How does an antibody grip a surface where greasy side chains sit among charged ones? This site, on the Lactobacillaceae HTH-type transcriptional regulator Rgg C-terminal domain-containing protein, is mostly helical and mixes leucines and valines with acids, lysines and neutral polar groups. Burying the former is favorable, but the latter need partners to replace the water they lose.

Target sequence: MLKNGSETIDVNWNHQADFLYIILSTALIMAFQGKIPELAQLIKQAGNSIHNEQYLYEKTELHFIKGLLDYLKGDRIVAKQSIKESIDVFQVLNSPKLVDLYNRRWQEFLNRQKIDNKKFR

Starting antibody Fv: VH: EVQLVQSGAEVKKPGSSVKVSCKASGGSVDIYYISWVRQAPGQGLEWMGGILPGFGITNYAQKFQGRVTITADESTSTAYMELSSLRSEDTAVYYCARRGLLSSDSESWGQGTLVTVSS VL: NFMLTQPHSVSESPGKTVTISCTRSSGSVEDTQLYWYQQRPGSAPTTVIYRYILRASGVPDRFSGSIDSSSNSASLTISGLKTEDEADYYCQSHESILSPEVFGGGTKLTVL

Every structure and outcome here is a computed prediction, with no binding measurement behind it. Numbering is sequential along each chain. Antibody residues are marked heavy or light, and all others belong to the target. Each mutant is compared with the working design, the best so far.

## Heavy 29 and 32

Problem: What do heavy V29S and Y32A do to CDR-H1?

Solution: They are expected to hurt. Heavy S29 gains contact with N52 and hydrogen bonds to K59, but heavy A32 loses the tyrosine's packing and hydrogen bond with E53. Heavy S103 also lets go of E85. These losses plausibly outweigh the gains.

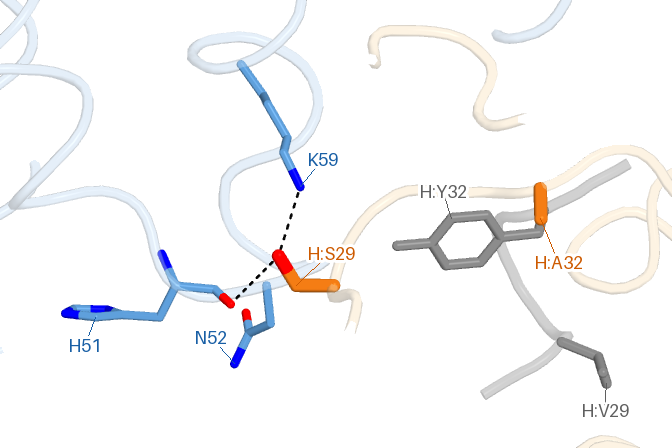
Heavy V29S and Y32A with target H51, N52 and K59, showing old side chains in gray, new in orange and target residues in blue. Only one of the repeated predictions is pictured each time, with dashes for its possible hydrogen bonds; the text goes by what most predictions agree on, which may be fewer bonds.

## Heavy 32 and 55

Problem: How do the ring swaps heavy Y32H and F55W fare?

Solution: They are expected to hurt badly. Heavy Y32 originally meets E53, and heavy F55 rests on V92 and L93. The mutant has no reliable placement, so a short histidine or a crowded tryptophan is only a guess at the cause.

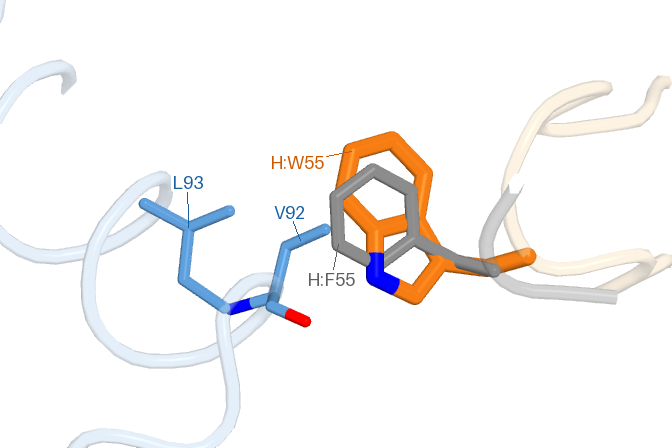
Heavy F55W beside target V92 and L93.

## Light 32 and 98

Problem: What follows from light T32S and L98M?

Solution: Little change is expected. Light 32 loses its backbone hydrogen bond with Q81 and light 98 leaves V92, while light R51 gains a salt bridge to D70, perhaps compensating. Neither mutation is kept.

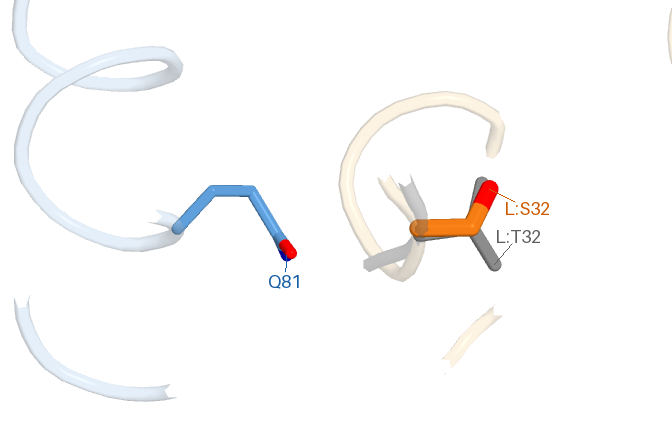
Light T32S near target Q81.

## Light 51 and 96

Problem: What if light R51I accompanies light S96R?

Solution: Expect this to hurt severely. Isoleucine cannot reproduce light R51's hydrogen bonds to S82 and the V78 backbone. Light S96 only grazes K84 and D88, where arginine adds bulk and charge. Either might contribute, but the mutant's contacts are too uncertain to tell.

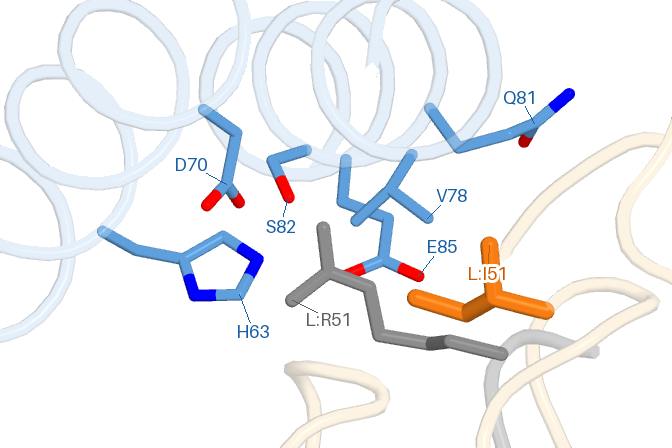
Light R51I among target V78, Q81, S82 and E85.

## Heavy 55 and light 52

Problem: What comes of heavy F55L with light Y52F?

Solution: The prediction barely moves, and the working design stays. Heavy L55 still covers V92 and L93, and light F52 still lies against Q81. Apparently neither contact needs the original side chain.

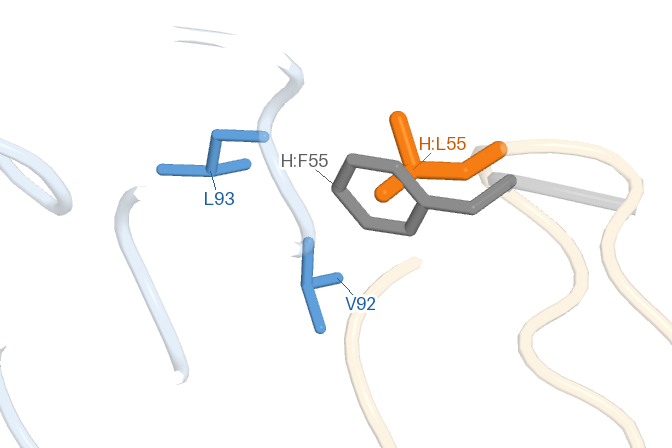
Heavy F55L with target V92 and L93.

## Heavy 55 and light 95

Problem: And heavy F55I with light E95W?

Solution: This pair is expected to hurt greatly, leaving no dependable model of the complex. Isoleucine's branching may suit V92 and L93 less than leucine's does. Alternatively, tryptophan may disrupt light 95, where glutamate has a backbone hydrogen bond with K84 and offers an opposite charge.

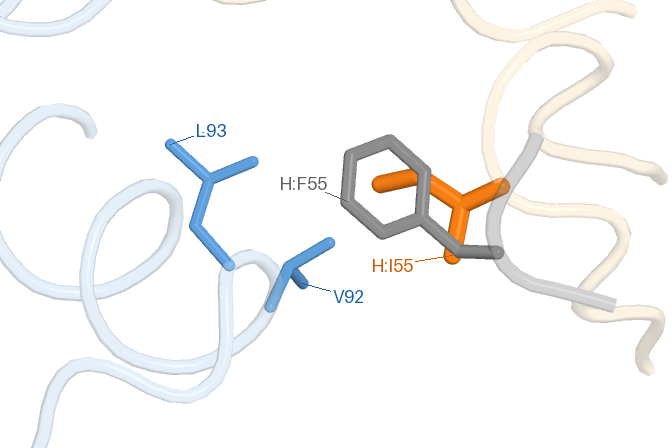
Heavy F55I near target V92 and L93.

## Heavy 32 and light 96

Problem: How does the site receive heavy Y32R and light S96R?

Solution: The arginines are expected to hurt sharply. Heavy 32 starts against E53 and light 96 near D88, yet no trustworthy arrangement emerges. A nearby acid seems insufficient reason to add arginine. Light S96R recurs in a damaging pair, making it suspect without isolating it.

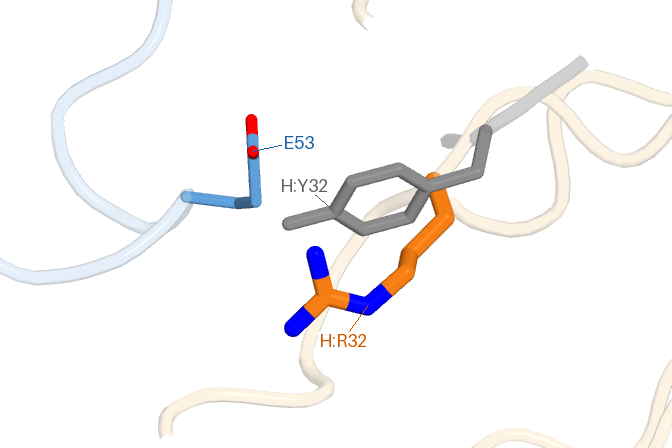
Heavy Y32R beside target E53.

## Heavy 102 and 103

Problem: What do heavy L102S and S103Y do in CDR-H3?

Solution: They should hurt considerably, by prediction. Heavy L102 nestles among K59, H63, E85 and V89, while heavy S103 hydrogen-bonds to E85. The new contacts are unresolved, but shrinking the leucine could leave a hollow, and tyrosine could crowd the acid.

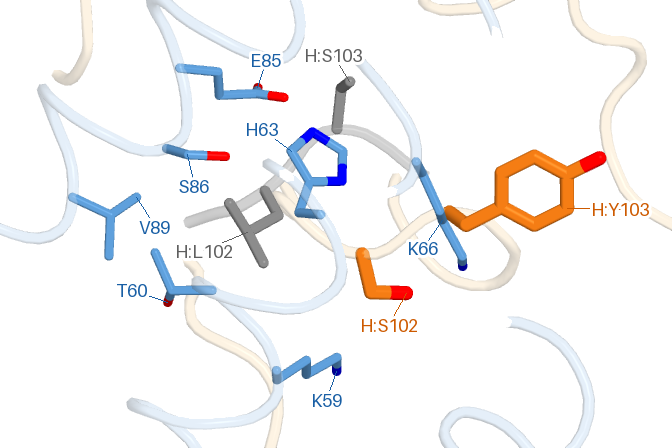
Heavy L102S and S103Y overlaid on the working design, with target K59, H63, E85 and V89.

## Heavy 28 and 103

Problem: Where do heavy S28Y and S103M lead?

Solution: To no appreciable predicted change, so neither is retained. The serines' hydrogen bonds to E53 and E85 vanish, and heavy I31 and Y32 leave E53. Instead, heavy D30 pairs with K59, heavy I31 meets L56 and heavy L52 meets V92. This rearrangement may repay the losses.

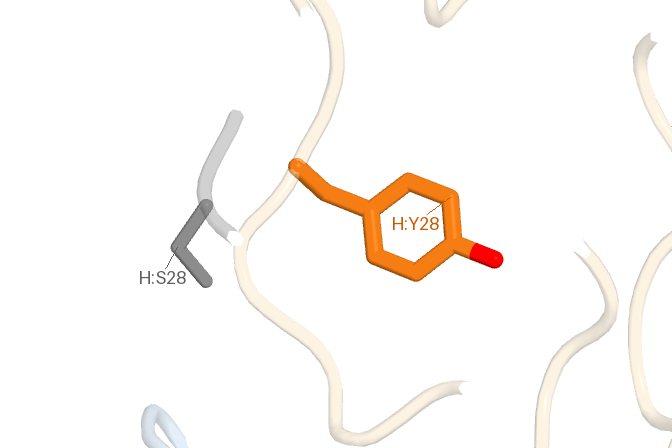
Heavy S28Y with the old binder overlaid on the new pose, and no target residue close enough to draw.

## Heavy 98 and light 33

Problem: What about heavy R98K with light Q33M?

Solution: The combination is expected to hurt. Heavy 98 loses a faint contact with E53, while light M33 presses against Q81 and E85, which glutamine only brushed. Covering polar groups without good hydrogen-bond partners may be costly.

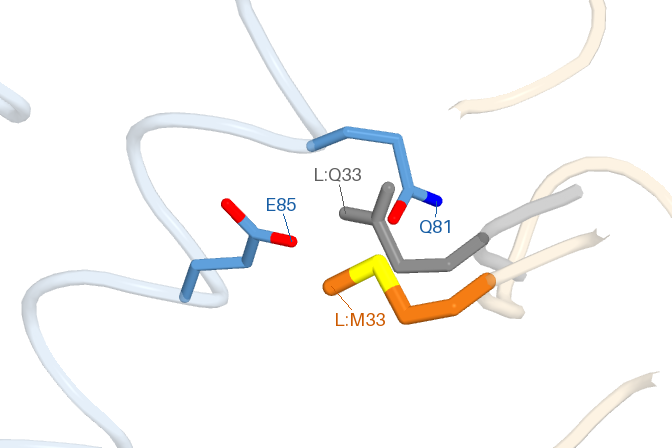
Light Q33M with target Q81 and E85.

## Heavy 28 and light 51

Problem: What results from heavy S28T and light R51Q?

Solution: They are expected to help, and both enter the working design. Heavy T28 preserves the hydrogen bond to E53. Light Q51 still bonds to S82, trading the bond to V78's backbone for packing against that valine. Heavy D105 also gains a salt bridge to K59, which may contribute.

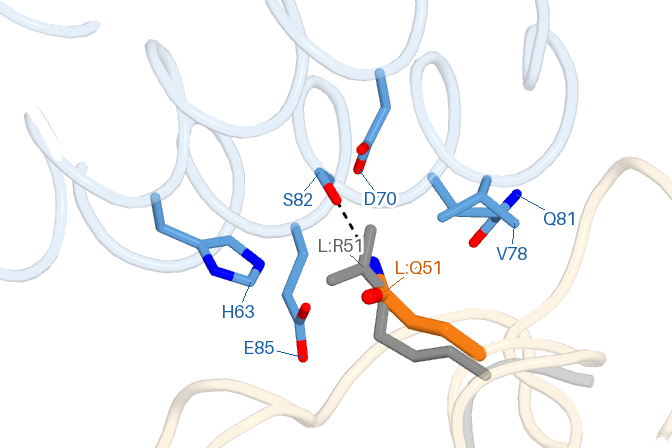
Light R51Q among target V78, Q81, S82 and E85.

## Light 33 and 96

Problem: How do light Q33S and S96N compare?

Solution: These are expected to help too, and both are carried forward. Light Q33, by now hydrogen-bonded to Q81 and E85, gives way to a serine that sits against Q81 with a backbone hydrogen bond. Light N96 settles against D88, which serine only skimmed, and light E95 gains a salt bridge to K84. Together they may seat the light chain more snugly.

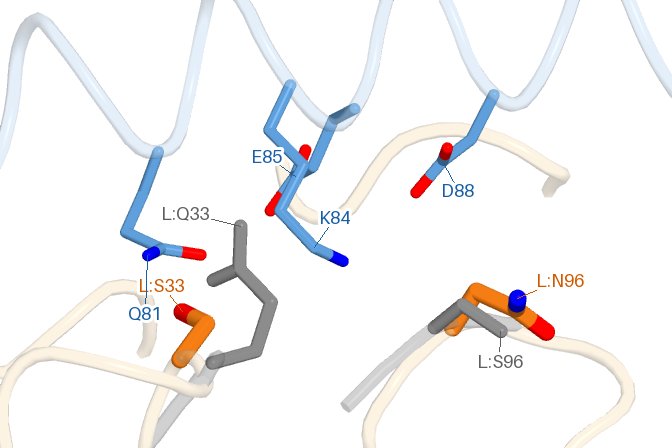
Light Q33S and S96N along target Q81, K84, E85 and D88.

## Light 32 and 51

Problem: What happens with light T32S and the reversion light Q51R?

Solution: Expect them to hurt. Light 32 still grazes Q81 and light 51 still engages V78 and S82, so local contacts do not explain it. Farther away, heavy L101 loses L56, possibly reflecting a shifted fit.

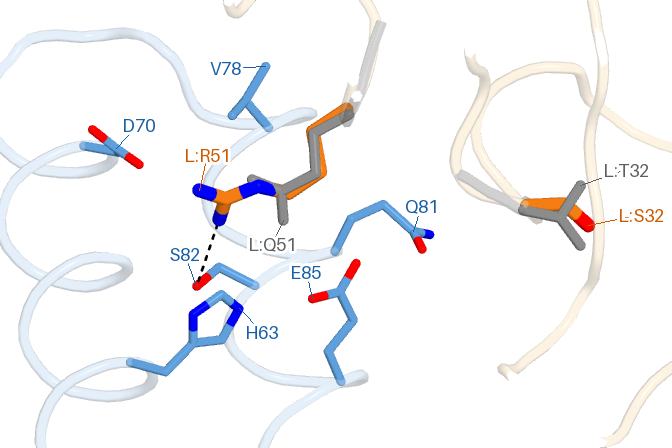
Light Q51R and T32S with target V78, Q81 and S82.

## Light 52 and 98

Problem: What do light Y52F and L98M do together?

Solution: They are expected to hurt, although each appeared earlier in a neutral pair. Light F52 keeps Q81 but loses I77, and light M98 draws back from V92. Despite new hydrogen bonds to Q81 and E85, heavy L101 leaves L56 and heavy D105 loses its salt bridge. Tolerance seems to depend on the surrounding sequence.

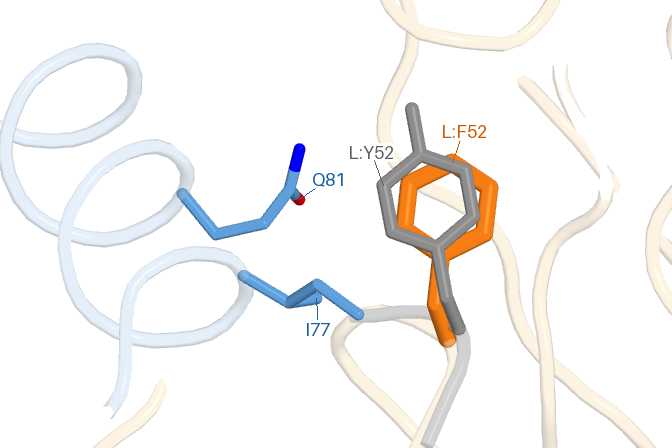
Light Y52F near target I77 and Q81, with the old binder overlaid on the new pose.

## Heavy 102 and 103 revisited

Problem: How do heavy L102V and S103Q fare?

Solution: This mutant is expected to hurt greatly, and its position on the target is uncertain. Valine may fall short of leucine's reach across K59, H63, E85 and V89, while glutamine may disturb serine's bonding to E85. Since heavy S103M appeared in a neutral pair, losing the leucine is the likelier cause.

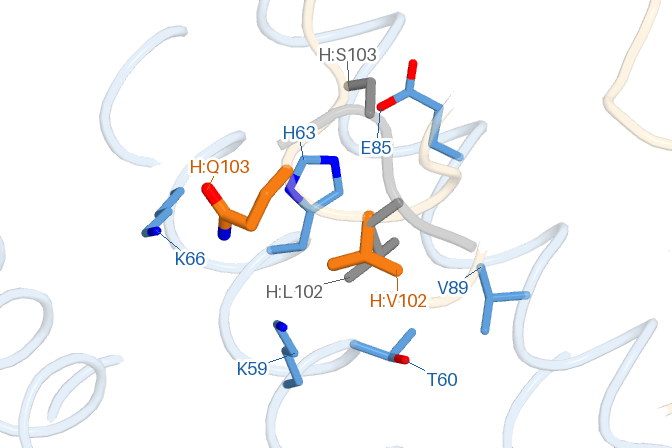
Heavy L102V and S103Q among target K59, H63, E85 and V89.

## The resulting design

The best design carries heavy S28T with light Q33S, R51Q and S96N. It is predicted to be far better than the start, with moderate confidence in its interface.

Final sequence: VH: EVQLVQSGAEVKKPGSSVKVSCKASGGTVDIYYISWVRQAPGQGLEWMGGILPGFGITNYAQKFQGRVTITADESTSTAYMELSSLRSEDTAVYYCARRGLLSSDSESWGQGTLVTVSS VL: NFMLTQPHSVSESPGKTVTISCTRSSGSVEDTSLYWYQQRPGSAPTTVIYQYILRASGVPDRFSGSIDSSSNSASLTISGLKTEDEADYYCQSHENILSPEVFGGGTKLTVL

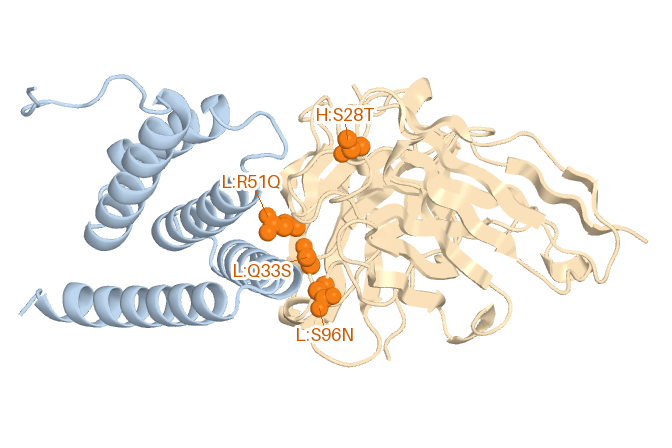
The whole complex, with the target pale blue, the binder pale orange and side chains that differ from the start as orange spheres.

What does this target want? Mutations came in pairs, so individual preferences remain inferences. The predictions favor hydrophobic cover from heavy L101 on L56 and V89, heavy L102 among K59, H63, E85 and V89, light L98 on V92, and phenylalanine or leucine at heavy 55 near L93. Light Y52 and I53 cover I77 and V78.

Around these, they favor neutral polar side chains: heavy T28 and Y32 at E53, heavy S103 at E85, light S33 at Q81, light Q51 at S82 and light N96 at D88. Acids at heavy 105 and light 95 answer K59 and K84. They argue against shrinking heavy L102, putting nonpolar side chains at light 33, 51 or 95, and adding arginine at heavy 32 or light 96 merely because an acid lies nearby.